The target is an AMP-activated protein kinase glycogen-binding domain-containing protein from Sorangium, possibly just one domain of it.

Target sequence: MKRIKLKLHSDEYHLSAVGFLFEAPAPAADPEGVKPFSIRNTVFPEFDLEPGNYVFRFRIRNGSGKFQLFAFDPKTNQSTRAEYDTASGADGLTFRFTVAP

Starting nanobody, numbered sequentially along the chain: QVQLVESGGGLVQPGGSLRLSCAASGFTLRKNYNSWVRQAPGEGFEWVSSIYRSGTTYDGDSAKGRFTTSRDDAKNTLYLQMSNLQPEDTGVYYCATLLLDYSQDADASWGQGTQVTVSS

The two are predicted to dock like this:
């Protein structure tokens, strides 16, 4: 397992994302493989993840415009970054990242 | 078309109870991962609880001891039974589903929300 940090970065401090984190391909039946959570600008939630490919399917609220999501491995300083530019609130957004062995 | 519609919100006094419903159409709740999420005014989202295929529930801190999530497969409806409600439970409550039976890269669906107000 690796300790992975997620970060939402935005000029809008009220911006919030909520969704589901899961290993791709989507888990067949095990709710332990699906992690519901929310994230804000100032909070860096951490997860213990096995190596693999991950998807965060999310909605965003409380703001509009540009924001970034990061998945960060603090031991290796490697990160995956995605940029978004949406109207105030959007559903069905996706952030993909890989946890290396 | 995939759709989730919440209902059952309203104004209630502290210590009161409400049952929220989420009617699903276009897909089967039992086959997917279903959650309740809430948002207080001016705050971020908070995960409340989840229920999956087996009927096993996973509760957030706010749900512990007070909220019960259930599913009626015949009506294709998700429920949140809330008891001992307090002002900090005020917010918009959403149901959300991760659609596991559509593809290898599951999709998510969200309702429009139902307002819960706890005030004396």
């Amino acid at each position: 397992m690796k300790r992975i940090k997620l970060k939402l970065h935005s000029d809008e401090y009220h911006l919030s994302a909520v969704g589901f984190l899961f290993e791709a391909p989507a888990p067949a039946a095990d709710p332990e493989g699906v992690k519901p959570f929310s994230i804000r600008n100032t909070v860096f939630p951490e997860f213990d993840l096995e190596p693999g490919n991950y998807v965060f399917r999310f909605r965003i609220r409380n703001g509009s415009g540009k924001f970034q999501l990061f998945a960060f491995d603090p031991k290796t300083n490697q990160s995956t970054r995605a940029e978004y530019d949406t109207a105030s609130g959007a559903d069905g957004l996706t952030f993909r990242f890989t946890v290396a062995p | 078309q995939v759709q989730l519609v919440e209902s059952g919100g309203g104004l209630v006094q502290p210590g009161g109870s409400l049952r929220l419903s989420c009617a699903a159409s276009g897909f089967t709740l039992r086959k997917n991962y279903n959650s309740w999420v809430r948002q207080a005014p001016g705050e971020g989202f908070e995960w409340v609880s989840s229920i999956y295929r087996s009927g096993t529930t996973y509760d957030g801190d706010s749900a512990k001891g007070r909220f019960t999530t259930s599913r009626d497969d015949a009506k294709n409806t998700l429920y949140l039974q809330m008891s001992n409600l307090q002002p900090e439970d005020t917010g918009v409550y959403y149901c959300a589903t991760l659609l596991l039976d559509y593809s290898q890269d599951a999709d998510a669906s969200w309702g429009q929300g139902t307002q819960v107000t706890v005030s004396s």

All structures and binding outcomes here were predicted by computation, not measured in an assay.

## Step 1

The binder's CDR3 changed from A to F at position 96, T to W at 97, Q to W at 104 and D to W at 107. A96 had packed against target F20, which T97 grazed; Q104 met target P25, and D107 formed a salt bridge with target R57.

The predicted verdict was strongly unfavorable against the baseline, the starting design. No reliable pose emerged, perhaps because so many new rings crowded the interface.

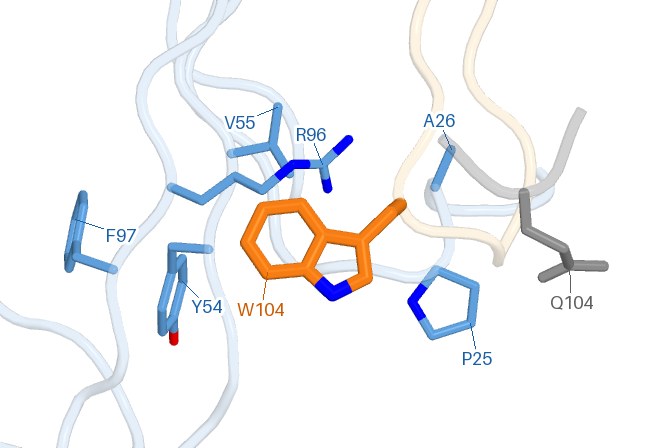
Q to W at 104, overlaid on the baseline pose near target P25 and A26, with the old side chain gray, the new orange and target residues blue. Throughout, dashed lines are the polar contacts of just the one model drawn; the text counts only contacts that most of the models share.

## Step 2

Next came S to P at position 50, A to Y at 96 and A to G at 108. The serine had brushed target P36, and both alanines rested on target F20.

With these in place, predicted engagement was far worse. The binder found no dependable placement, and a ring at 96 may again have lacked room.

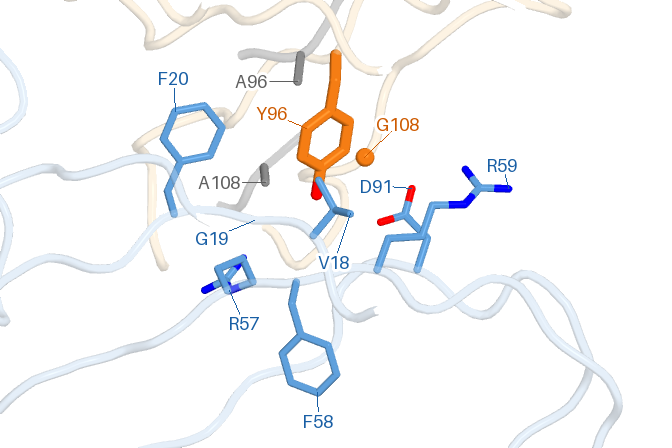
A to Y at 96 and A to G at 108, near target F20 and R57.

## Step 3

The changes were Y to F at position 33, S to D at 50, A to L at 96 and Q to A at 104. Binder Y33 had covered target F20, P31, V34 and P36; the others touched target P36, F20 and P25, respectively.

The computed binding call was much weaker, with no settled pose. Every enlargement at 96 had accompanied a loss, suggesting a tight space.

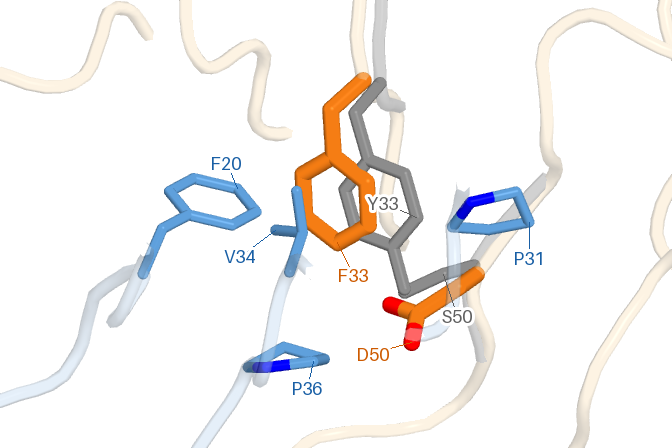
Y to F at 33 and S to D at 50, overlaid near target F20 and P36.

## Step 4

This step combined S to K at position 35, Y to H at 52, T to L at 97 and A to G at 108. Binder Y52 had leaned on target P31, and the rest bordered target F20.

Under these changes, predicted binding was far worse and the pose uncertain. Burying lysine's charge beside a phenyl ring could have been costly.

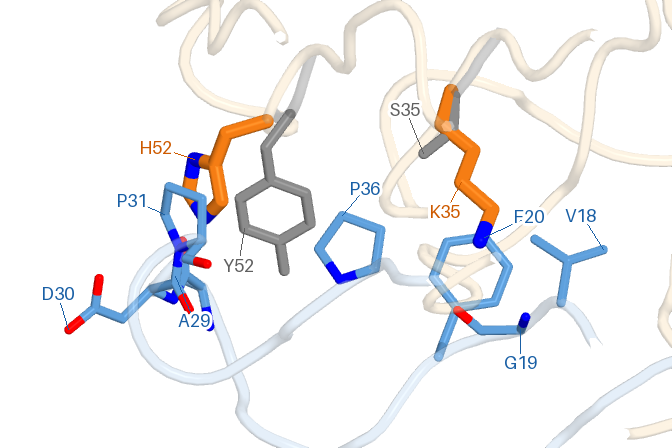
Y to H at 52 and S to K at 35, overlaid near target P31 and F20.

## Step 5

Here the changes were Y to M at position 52, Y to S at 58, Q to D at 104 and D to E at 107. Binder Y52 had packed on target P31, Y58 skimmed target P31 and E32, Q104 met target P25, and D107 paired with target R57.

Together they left predicted binding about the same, and the baseline stayed. Binder M52 and E107 only grazed target D30 and R57, and S58 made no lasting contact. Possibly in compensation, D104 formed a backbone hydrogen bond with target A26, and W110 reached target F20.

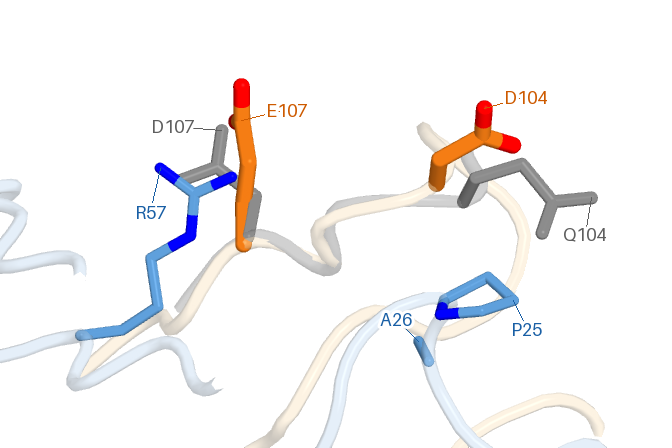
Q to D at 104 and D to E at 107, near target A26 and R57.

## Step 6

CDR3 changed from L to Y at position 98 and D to S at both 105 and 107. Binder L98 had nestled among target F20, F22 and V34. Both aspartates contacted target R57, and D105 also paired with target R96.

This was likely a large setback, with no trustworthy complex predicted. Removing acids that faced arginines may have contributed.

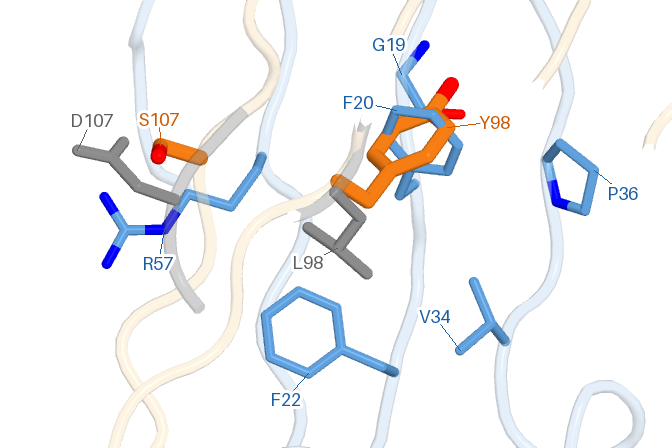
L to Y at 98 and D to S at 107, overlaid near target F20 and R57.

## Step 7

The changes were L to F at position 98, L to I at 100, and A to L at both 106 and 108. Binder L98 and A108 had shared target F20, and L100 grazed target A26 and P27. A106 met target F22 and hydrogen-bonded through its backbone to target R57.

The predicted verdict was unfavorable. The pose was unresolved, possibly from excess bulk around the target's phenylalanines.

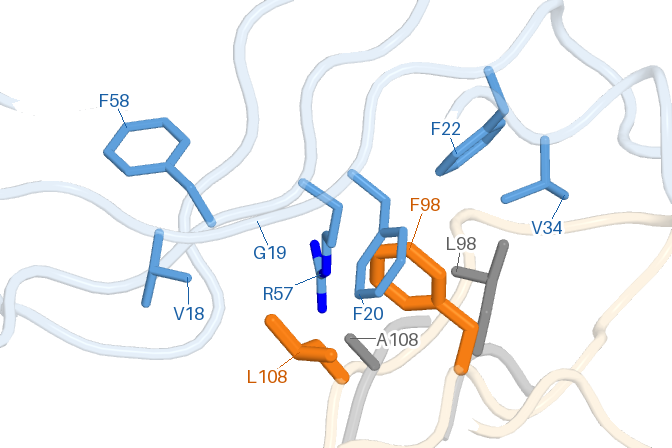
L to F at 98 and A to L at 108, near target F20 and F22.

## Step 8

Next were R to S at position 30, D to W at 105 and A to R at 106. Binder R30 had no regular partner, D105 paired with target R96, and A106 lay against target F22.

The target was predicted to be engaged far less well, in no definite pose. Losing an acid and adding a base plausibly suited this arginine-rich region poorly.

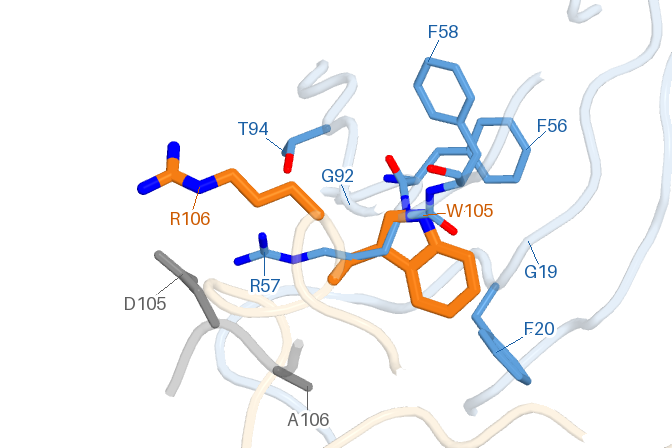
D to W at 105 and A to R at 106, overlaid near target F20 and R57.

## Step 9

This step tried S to L at position 35, R to K at 53, L to A at 98 and A to P at 106. Binder S35, L98 and A106 had lined the target's F20 and F22 patch. R53 touched target A29 and hydrogen-bonded to the backbone of target A28.

The computed call was sharply weaker, without a credible pose. Shortening L98 may have left a hydrophobic gap.

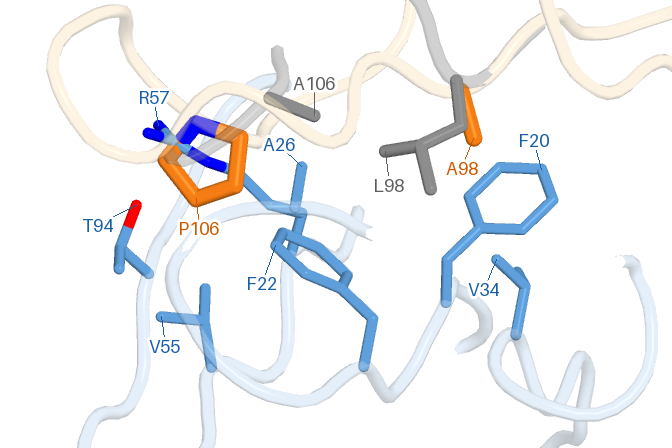
L to A at 98 and A to P at 106, overlaid near target F20 and F22.

## Step 10

The changes were Y to R at position 33, L to F at 98 and D to N at 105. The first two residues had shared target F20 and V34, while D105 paired with target R96.

Predicted binding was much worse, and no placement was convincing. A charge on the nonpolar patch and a neutralized acid were both possible causes.

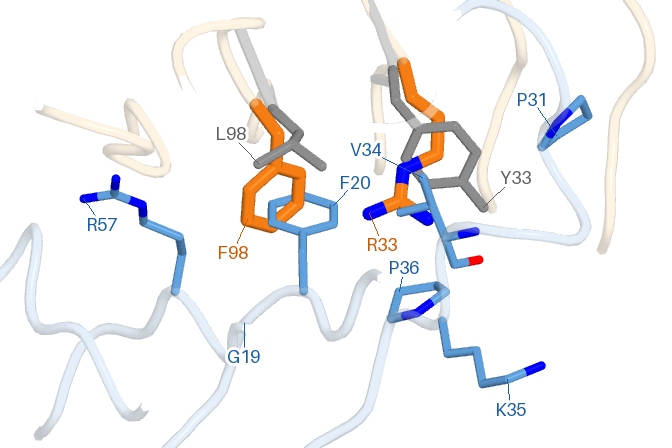
Y to R at 33 and L to F at 98, overlaid near target F20 and V34.

## Step 11

Here came Y to D at position 33, Y to L at 52 and R to I at 53. Both tyrosines had touched target P31, and the arginine met target A28 and A29.

These hurt predicted binding badly, leaving the pose undetermined. Like arginine, aspartate at 33 probably matched its nonpolar surroundings poorly.

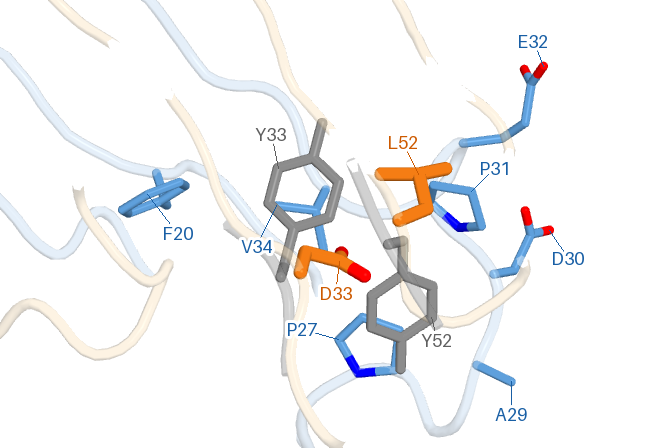
Y to D at 33 and Y to L at 52, overlaid near target P31 and V34.

## Step 12

CDR3 changed from L to I at position 100, Y to A at 102 and A to P at 106. Binder L100 had skimmed target A26 and P27, Y102 lacked a consistent partner, and A106 contacted target F22 and R57.

This was a predicted improvement and became the baseline. Binder P106 kept those contacts and added target A26, while D105 gained a salt bridge to target R57. I100 just brushed target A28, and A102 stayed unengaged. Proline may have steadied the loop, although its presence in step 9 showed it was not enough in every combination.

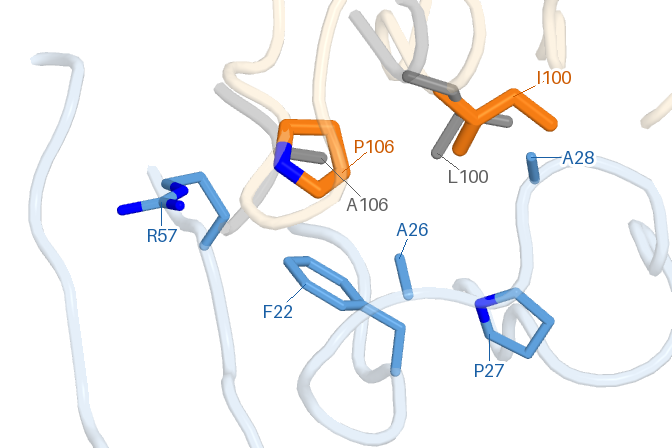
A to P at 106 and L to I at 100, near target F22, A26 and A28.

## Step 13

The changes were S to N at position 35, Y to H at 52, R to N at 53 and A to F at 108. Binder S35 and A108 had flanked target F20, Y52 met target P31, and R53 touched target A29.

The predicted verdict was strongly unfavorable, with no reliable pose. All the larger residues tried at 35 had accompanied losses, suggesting little room there.

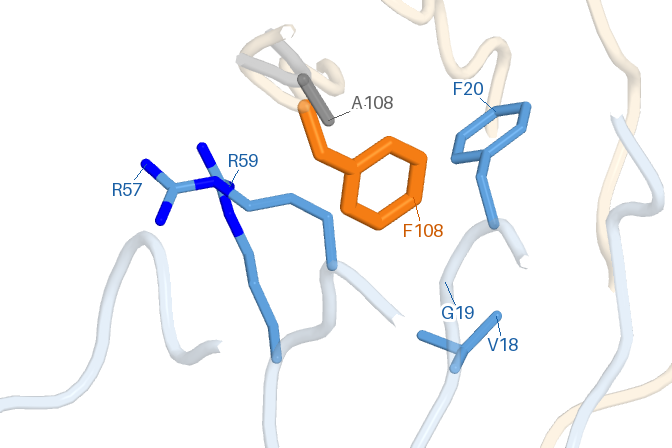
A to F at 108, near target F20, R57 and R59.

## Step 14

Next came Y to L at position 33, T to R at 56, D to A at 107 and A to D at 108. Binder Y33 had covered target F20, V34 and P36, and T56 had no stable partner. D107 by now only grazed target R57, and A108 rested on target F20.

Predicted engagement was better, making this the baseline. Binder L33 kept the tyrosine's contacts, and A107 still grazed target R57. R56 formed a salt bridge with target E32, while D108 paired with target R57 and R59 and added a backbone hydrogen bond to the latter. Matching charges probably helped, though no change was tested alone.

The framework contacts shifted too. Binder W47 gained target V18, F37 and S38, while E43 lost its bond to target N62 and F45 its packing on target S16 and A17.

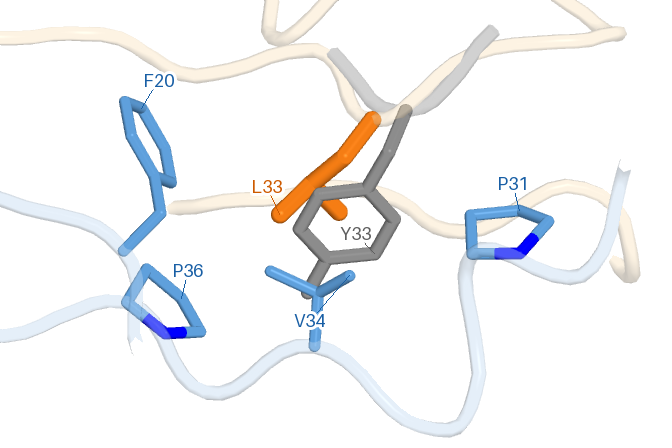
Y to L at 33, near target F20, V34 and P36.

## Step 15

This step combined R to S at position 30, K to D at 31, R to N at 56 and P to Y at 106. Binder R30 had been unengaged, K31 brushed target P31, R56 paired with target E32, and P106 met target F22 and A26.

The computed binding call was weaker. Contacts at binder positions 30 and 31 were unchanged, and Y106 additionally reached target V34 and the backbone of target D30. N56 lost the salt bridge, which may have outweighed those gains.

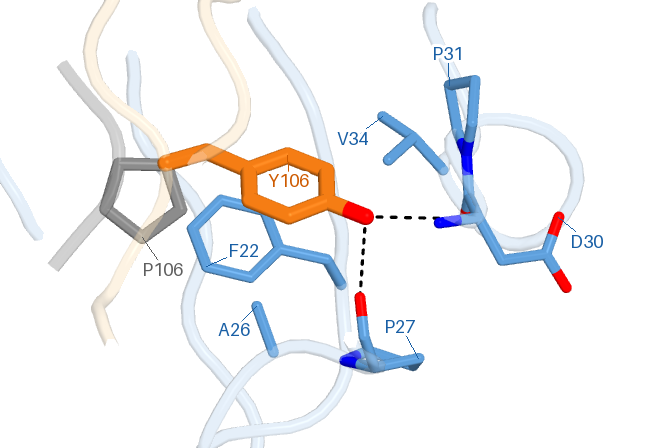
P to Y at 106, near target F22, A26, D30 and V34.

## Step 16

The changes were L to F at position 98, D to E at 105 and A to E at 107. The old residues had packed against target F20, F22 and V34, paired with target R96, and grazed target R57, respectively.

Predicted binding was worse. All three kept their partners, while binder I100 gained target A28 and W47 lost target V18. These contacts did not clearly explain the decline.

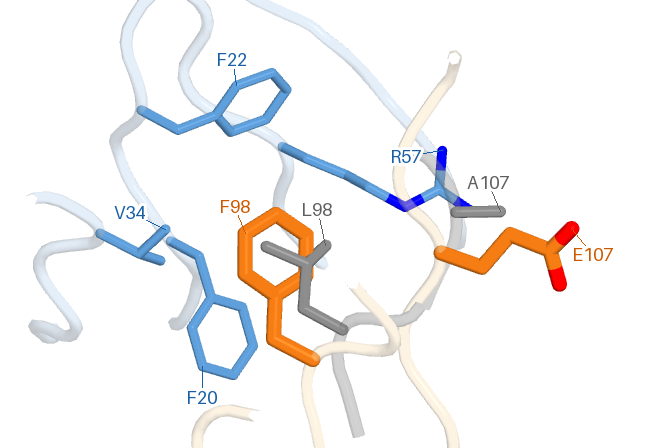
L to F at 98 and A to E at 107, near target F20, F22 and R57.

## Step 17

Here the changes were S to Q at position 50, I to T at 100 and D to G at 105. Binder S50 had brushed target P36, I100 packed on target P31, and D105 paired with target R96.

These hurt predicted binding greatly and gave no dependable pose. Losing both nonpolar packing and a salt bridge may have been responsible.

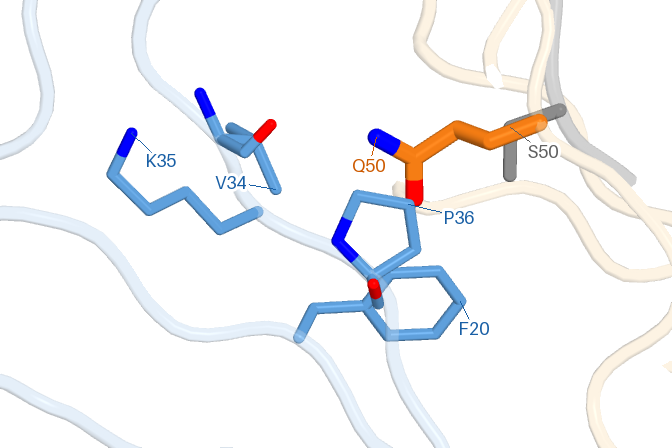
S to Q at 50, overlaid near target V34 and P36.

## What the predictions favor

The best design came from step 14 and retained the changes from step 12. It was predicted to bind far better than the start, with moderate confidence in its interface.

Final sequence: QVQLVESGGGLVQPGGSLRLSCAASGFTLRKNLNSWVRQAPGEGFEWVSSIYRSGRTYDGDSAKGRFTTSRDDAKNTLYLQMSNLQPEDTGVYYCATLLIDASQDPADSWGQGTQVTVSS

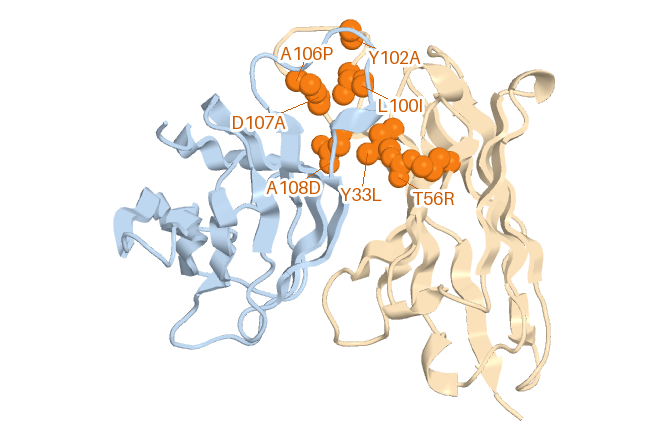
The final complex, with the target pale blue, the binder pale orange and side chains differing from the start as orange spheres.

The predictions favored nonpolar cover for target F20, F22, V34 and P36, supplied by binder L33, L98 and P106. Binder Y52 and I100 met target P31, while framework V37, F45 and W47 covered target V18. Around this core they favored complementary charges: aspartate at binder 105 for target R96, aspartate at 108 for target R57 and R59, and arginine at 56 for target E32.

They disfavored designs that enlarged binder positions 35, 50 or 96, put a charge at 33 or a large nonpolar group at 108, or replaced R53, L98 or D105. Because changes always came in groups, each preference remains an inference.